# Reading a helical face: minibinder variants against MbeD

A tryptophan stands out on the helical face of MbeD, a mobilization protein from Escherichia coli. Its broad ring belongs to a long stripe of aromatic and aliphatic side chains, edged by glutamates and glutamines, along which an 82-residue minibinder lays two helices. All structures and outcomes here are computed predictions, plausible but unverified by measurement.

Target sequence: MTELETHLLNALEQLQQDYMQRLSEWESAFVELQKMFSLTQRDNAMLNERVMQLSQQVQHLSEQTERLSQLYSENWR

Starting binder: LEEAMRRFRRAKADLNEAFSENKRRLREAARVREDGRSTKEDKRRALRRFIESLVELLIAKIRMEMAKAGSGSEDEKAYVGL

Structure prediction before any mutation:
């Protein structure tokens, strides 16, 4: 092979290696971001369930407070 | 988001193959040029095939960049949906 052909082949090999490595690194970062996204979605679902449970507790407490208020009103009368 | 990664991986594989084909045709063109039995037409044909593979490599690179941009867009849509 001529010197020019050898240099071109080496440049192509280096370009291929460098570009494929950068794409693999990008792919790995992308997959990791996707995994973090999935975990966040799961945590949001769990948080929503906790909000529902807290809402039920608040409703129960509101009912107890109303009963207490009625007892105080009856006792004052 | 899974489909976008599938397109990305396919474009990546195609680009890798286009690089490999381009190098193969360069080696072939060099082999034909050095072969004392090769005609001038044989040498011209081998060089033309190498140049054609350069065009295909550029097209594959452009498709890879488009697939890369599409993958990023799908991620941003999923993130905003939170």
């Amino acid at each position: 092979m001529t010197e020019l052909e050898t240099h071109l082949l080496n440049a192509l090999e280096q370009l291929q290696q460098d570009y494929m490595q950068r794409l693999s690194e990008w792919e790995s970062a992308f997959v990791e971001l996707q995994k973090m996204f999935s975990l966040t979605q799961r945590d949001n679902a769990m948080l929503n369930e906790r909000v529902m449970q807290l809402s039920q507790q608040v409703q129960h407490l509101s009912e107890q407070t109303e009963r207490l208020s009625q007892l105080y009103s009856e006792n004052w009368r | 988001l899974e489909e976008a990664m599938r397109r990305f991986r396919r474009a990546k594989a195609d680009l890798n193959e286009a690089f490999s084909e381009n190098k193969r045709r360069l080696r072939e063109a060099a082999r034909v040029r050095e072969d004392g039995r090769s005609t001038k037409e044989d040498k011209r044909r081998a060089l033309r095939r190498f140049i054609e593979s350069l065009v295909e490599l550029l097209i594959a690179k452009i498709r890879m960049e488009m697939a890369k941009a599409g993958s990023g867009s799908e991620d941003e849509k999923a993130y905003v949906g939170l």

The binder's first helix follows the target from Met1 to Phe30, while its second covers aromatic residues, including the target's Tyr19, Trp26 and Phe30. Every swap is made in the binder, and each variant is compared with the current lead, initially the starting design.

## Asn16Glu and Ala78Glu

The model suggests that Asn16Glu with Ala78Glu lowers affinity. In the first helix, Glu16 still meets the target's Met20 but loses asparagine's hydrogen bond to Gln16, perhaps because a carboxylate cannot donate one. Position 78 only grazes the target's Phe37 either way. Neither swap is kept.

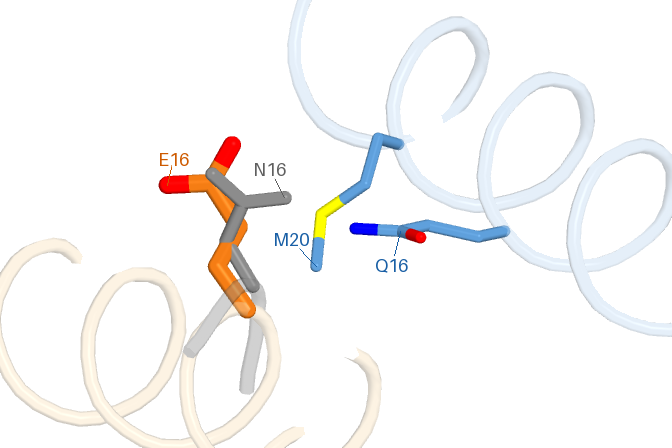
Asn16Glu beside the target's Gln16 and Met20, with the old side chain gray, the new one orange and target residues blue. In every panel, a dashed line is a polar contact in that particular model; the discussion ignores those that don't recur across predictions.

## Arg9Tyr and Ala30Asn

With Arg9Tyr and Ala30Asn, affinity will probably fall sharply. The complex cannot be modelled reliably, so only the old contacts offer clues. Tyrosine cannot reproduce the salt bridge from Arg9 to the target's Glu27, and asparagine puts a polar group where Ala30 rests against the target's Met1. Either could be responsible.

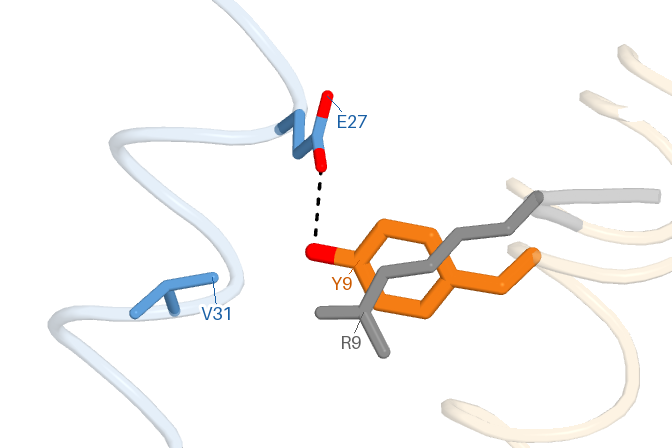
Arg9Tyr near the target's Glu27 and Val31.

## Ser20Lys and Ser71Ala

If tested, Ser20Lys with Ser71Ala should come out level with the current lead. Lysine, like serine, only skims the target's Gln16. In the second helix, Ala71 keeps the target's Phe30 but lets go of Trp26, suggesting that the serine hydroxyl adds little. A tie leaves the lead unchanged.

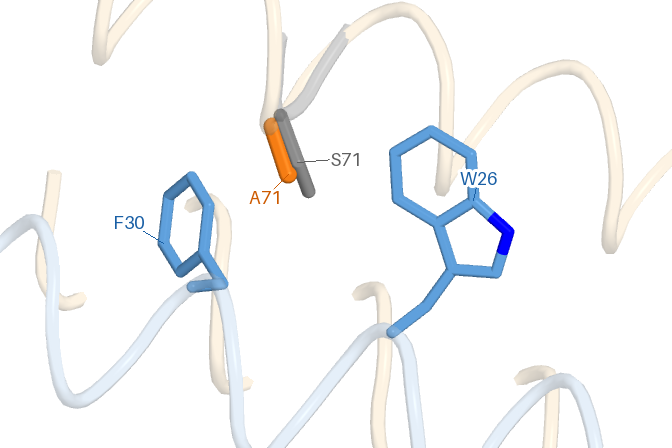
Ser71Ala beside the target's Trp26 and Phe30.

## Lys68Arg and Asp75Phe

Lys68Arg with Asp75Phe is probably a neutral change. Arginine preserves a long, positive side chain against the target's Trp26. Phe75 meets the target's Phe30 and Leu33, as aspartate does. A ring would seem to suit these nonpolar neighbours better, and the contacts do not explain why no gain follows.

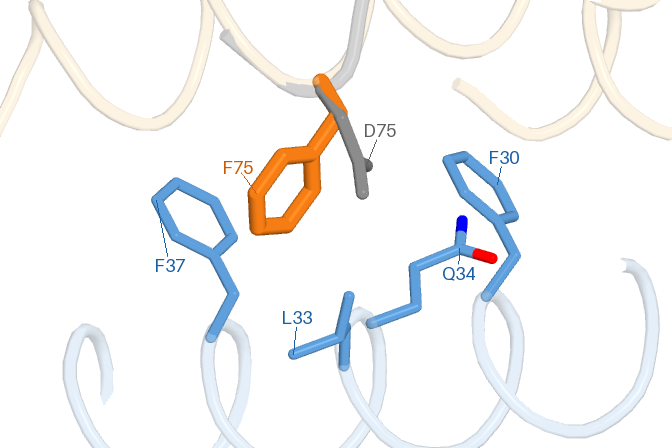
Asp75Phe among the target's Phe30, Leu33, Gln34 and Phe37.

## Lys12Asn and Leu82Ser

The model suggests that Lys12Asn with Leu82Ser leaves affinity far lower, and it finds no dependable binding arrangement. In the lead, Lys12 lies against the target's Leu23, hydrogen-bonds to Ser24 and pairs with Glu27. Short, neutral asparagine is unlikely to do all this. Serine also removes the terminal leucine that covers the target's Phe37, so the cost may be shared.

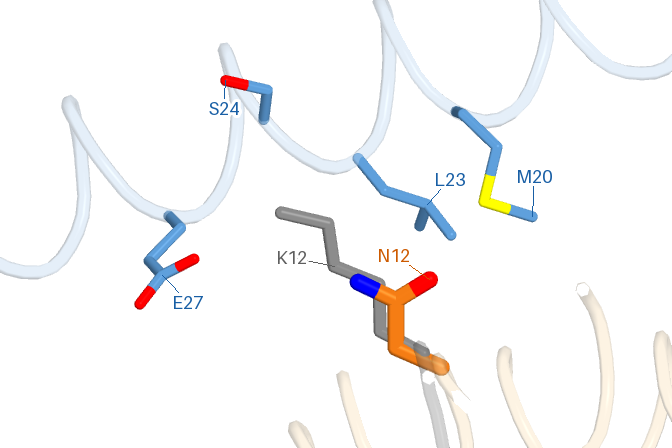
Lys12Asn near the target's Met20, Leu23, Ser24 and Glu27.

## Met64Ala and Gly72Ile

With Met64Ala and Gly72Ile, affinity will probably increase. Gly72 scarcely reaches the target's Trp26 and Phe30, whereas isoleucine sets a branched hydrocarbon against the tryptophan. Ala64 gives up most of methionine's contact with the target's Leu23. Covering the ring and replacing a flexible glycine in the second helix may outweigh that loss, though neither swap is tested alone. This variant becomes the current lead.

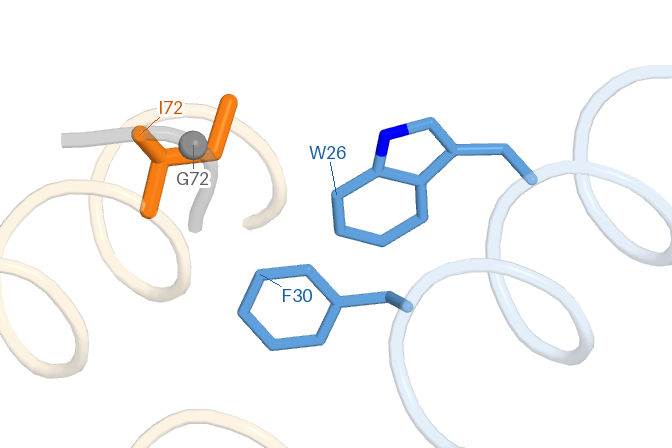
Gly72Ile beside the target's Trp26 and Phe30.

## Ser20Glu and Ala78Glu

In a test, Ser20Glu with Ala78Glu should match the current lead. Glu20 gains a hydrogen bond to the target's Gln16, while Glu78 merely brushes Gln34. An exposed hydrogen bond competes with water, which may limit its worth.

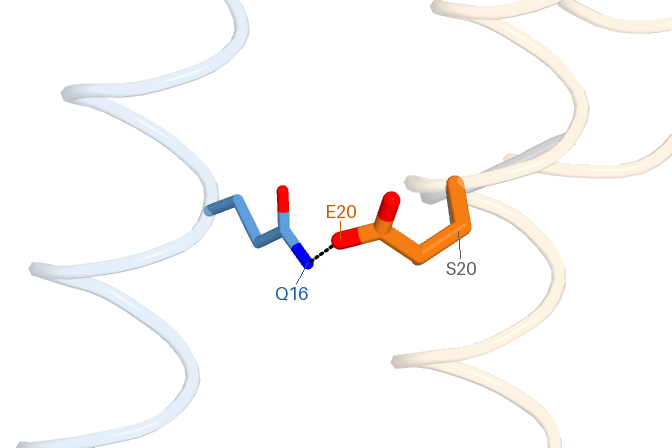
Ser20Glu beside the target's Gln16.

## Lys23Arg and Ser71Ala

Lys23Arg with Ser71Ala probably makes no difference to binding. Like lysine, Arg23 stretches across the target's Leu9, Leu12 and Glu13 and hydrogen-bonds to Gln16, so either long, basic residue seems to serve. Ala71 stays against the target's Phe30. The binder's Arg27 loses its salt bridge to the target's Glu13 with no evident net cost.

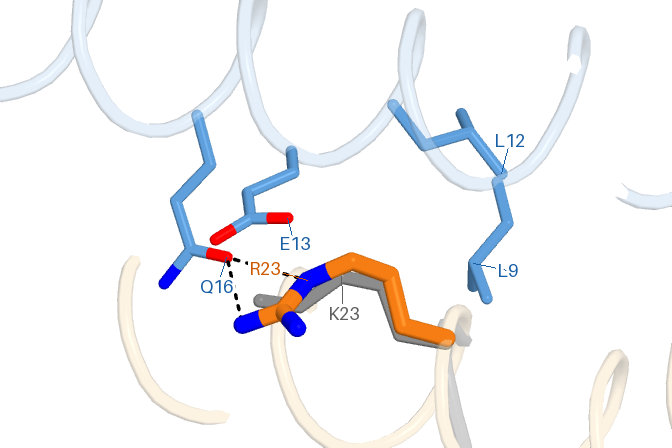
Lys23Arg among the target's Leu9, Leu12, Glu13 and Gln16.

## Phe8Val and Asp75Ser

The model suggests that Phe8Val with Asp75Ser leaves affinity where it is. Phe8 spans the target's Leu23, Trp26 and Glu27, but the smaller valine reaches only Trp26. Ser75 retains the target's Phe30 and adds a hydrogen bond to Gln34. Loss and gain may cancel.

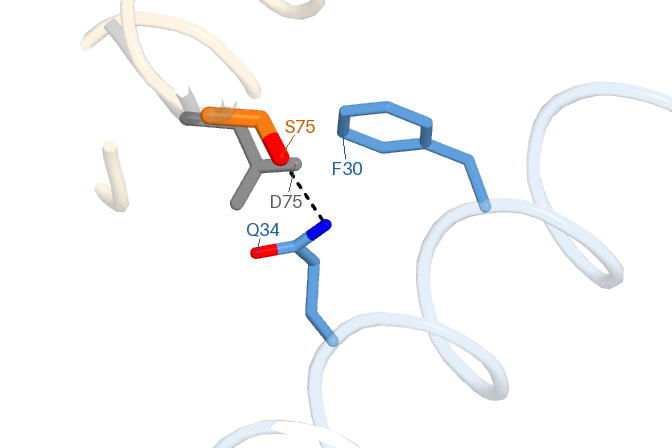
Asp75Ser beside the target's Phe30 and Gln34.

## Lys68Tyr and Tyr79Val

With Lys68Tyr and Tyr79Val, affinity will probably decrease. Tyr68 meets the target's Trp26 just as lysine does, while Val79 largely loses tyrosine's contact with the target's Phe37. In the other helix, the binder's Phe8 parts from the target's Trp26, and its Lys12 loses the hydrogen bond to the target's Ser24. The penalty may therefore be partly indirect.

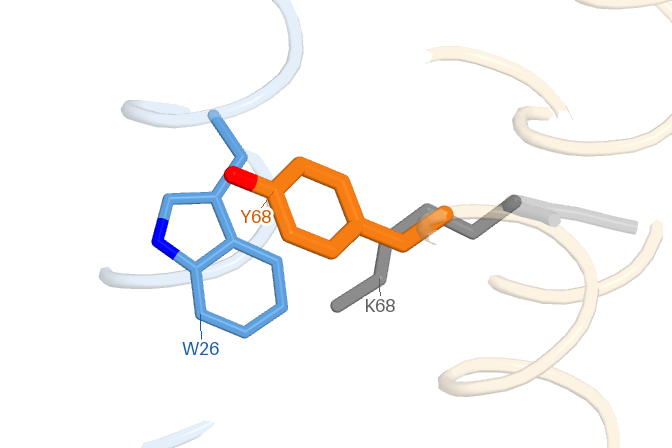
Lys68Tyr beside the target's Trp26.

## Lys12Arg and Ser71Ala

If tested, Lys12Arg with Ser71Ala should finish level with the current lead. Arg12 still lies along the target's Met20 and Leu23, hydrogen-bonds to Ser24 and forms the salt bridge with Glu27. Ala71 again keeps the target's Phe30. Set beside the asparagine variant, this suggests that position 12 needs reach and positive charge.

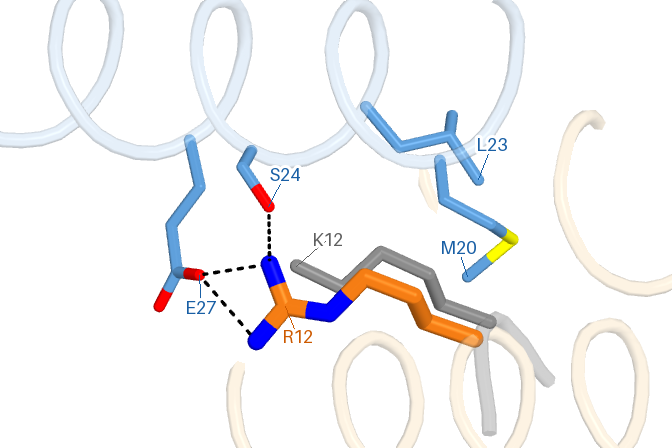
Lys12Arg among the target's Met20, Leu23, Ser24 and Glu27.

## Arg33Asp and Glu65Trp

Arg33Asp with Glu65Trp is probably a much poorer binder, and its placement on the target is uncertain. Aspartate replaces a salt bridge to the target's Glu5 with a like charge, where the binder's Glu34 already sits close. Bulky tryptophan removes the carboxylate that hydrogen-bonds to the target's Tyr19. Repulsion, crowding or the lost bonds could account for the result.

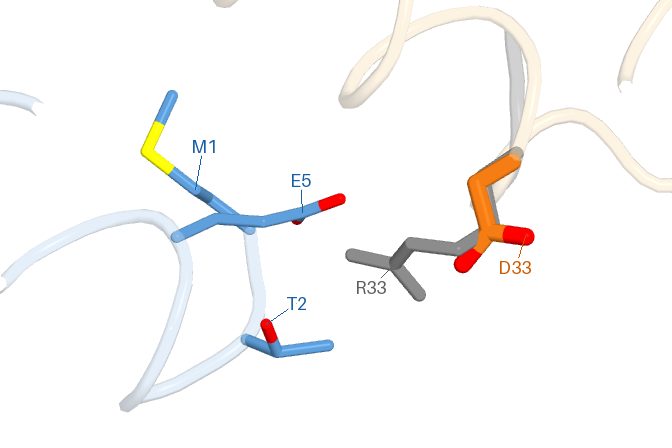
Arg33Asp near the target's Met1, Thr2 and Glu5.

## Ser20Glu and Asp75Phe

The model suggests that Ser20Glu with Asp75Phe raises affinity. Glu20 hydrogen-bonds to the target's Gln16. In this lead, Asp75 touches only the target's Phe30, and phenylalanine extends that coverage to Leu33 and Phe37. Each swap has already appeared in a neutral pair, so the benefit may depend on their combination or surroundings. Both join the current lead.

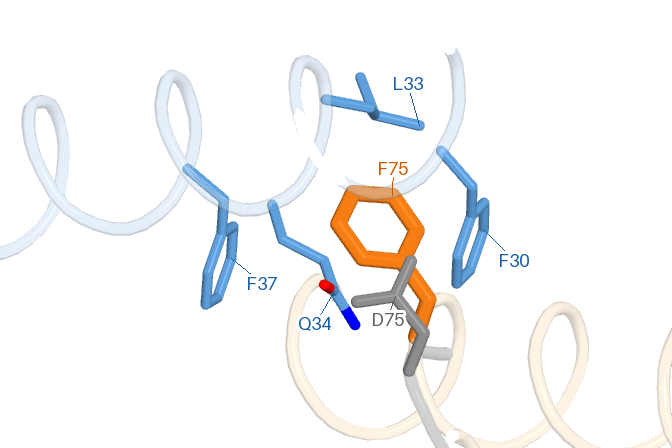
Asp75Phe beside the target's Phe30, Leu33, Gln34 and Phe37.

## Glu20Gly and Lys23Asn

With Glu20Gly and Lys23Asn, affinity will probably drop steeply. Glycine forfeits the hydrogen bond to the target's Gln16 and may loosen the first helix. Asn23 keeps the target's Glu13 and Gln16 but falls short of Leu9. Nearby, the binder's Asn16 loses the target's Gln16 and Met20, which suggests a disturbance along this whole stretch.

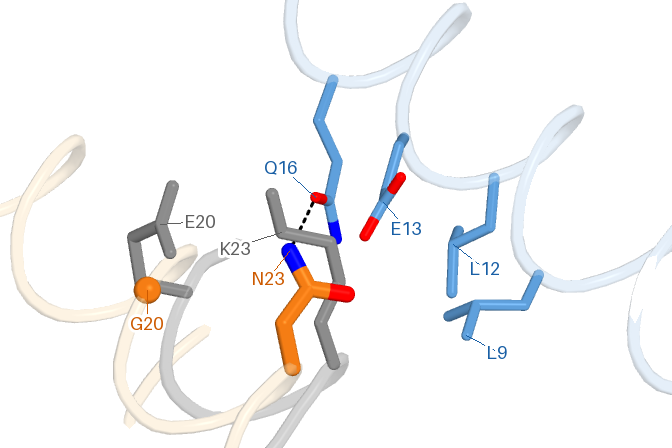
Lys23Asn and Glu20Gly near the target's Leu9, Leu12, Glu13 and Gln16.

## Asn22Ala and Lys61Met

In a test, Asn22Ala with Lys61Met should come out slightly ahead of the current lead. Position 22 remains at the fringe of the target's Leu12. Met61 keeps lysine's contact with the target's Tyr19 and adds the target's Leu15, plausibly because a flexible, uncharged chain suits this nonpolar patch. Both swaps are carried forward.

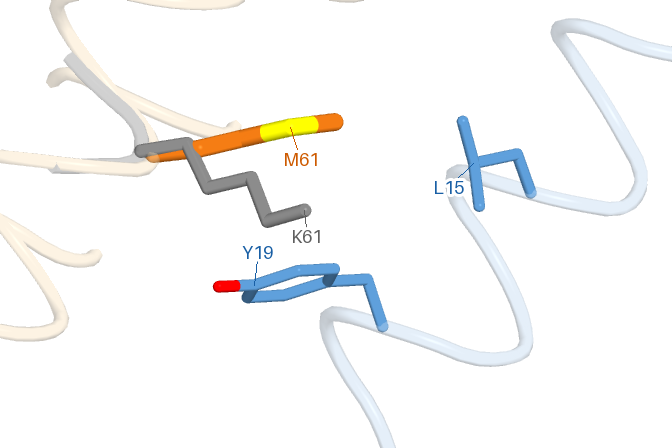
Lys61Met beside the target's Leu15 and Tyr19.

## Glu20Asn and Phe75Asn

Glu20Asn with Phe75Asn is probably neutral for binding. Asn20 preserves the hydrogen bond to the target's Gln16. Asn75 keeps the target's Phe30 but gives up Leu33, Gln34 and Phe37. The contacts do not explain why this costs so little, and the lead stands.

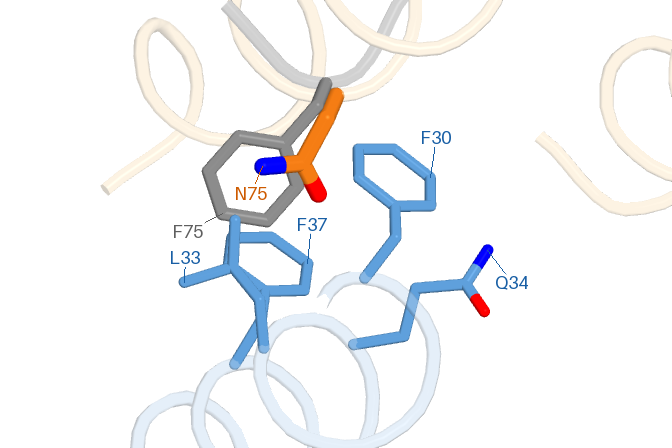
Phe75Asn among the target's Phe30, Leu33, Gln34 and Phe37.

## The resulting design

The best design carries Ser20Glu, Asn22Ala, Lys61Met, Met64Ala, Gly72Ile and Asp75Phe. It is predicted to bind far better than the start, with moderate confidence in the modelled interface.

Final binder: LEEAMRRFRRAKADLNEAFEEAKRRLREAARVREDGRSTKEDKRRALRRFIESLVELLIAMIRAEMAKAGSISEFEKAYVGL

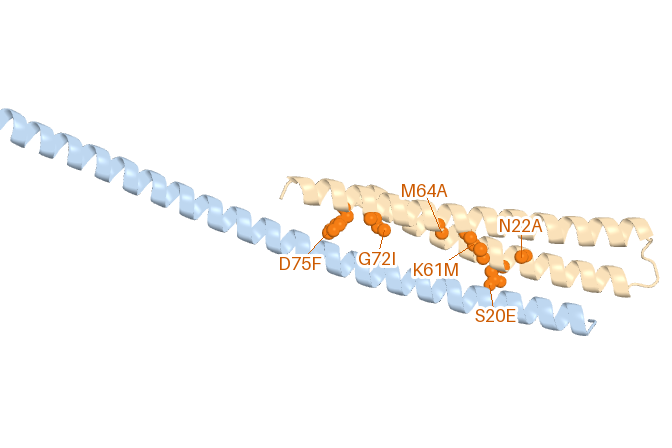
The whole final complex, with the target pale blue, the binder pale orange and side chains that differ from the start as orange spheres.

## What MbeD asks of a binder

Along the binder's first helix, the predictions favor long, positive side chains. Lysine or arginine serves at positions 12 and 23, where the hydrocarbon stem crosses target leucines and the tip reaches polar partners. They also favor keeping Arg9 and Arg33 opposite the target's Glu27 and Glu5, and Asn16 opposite its Gln16.

Along the second helix, they favor nonpolar cover: isoleucine at 72 against the target's Trp26 and, more modestly, methionine at 61 against its Leu15 and Tyr19. The binder's Glu65 and Tyr79 appear worth retaining for the target's Tyr19 and Phe37. Phenylalanine fits at 75, although smaller polar residues are tolerated, and position 71 accepts serine or alanine.

Because the swaps come in pairs, these assignments remain inferences. The predictions argue most strongly against variants that replace the basic residues at binder positions 9, 12, 23 or 33 with neutral or acidic ones, and the accompanying swaps, including glycine at 20 and tryptophan at 65, deserve the same caution.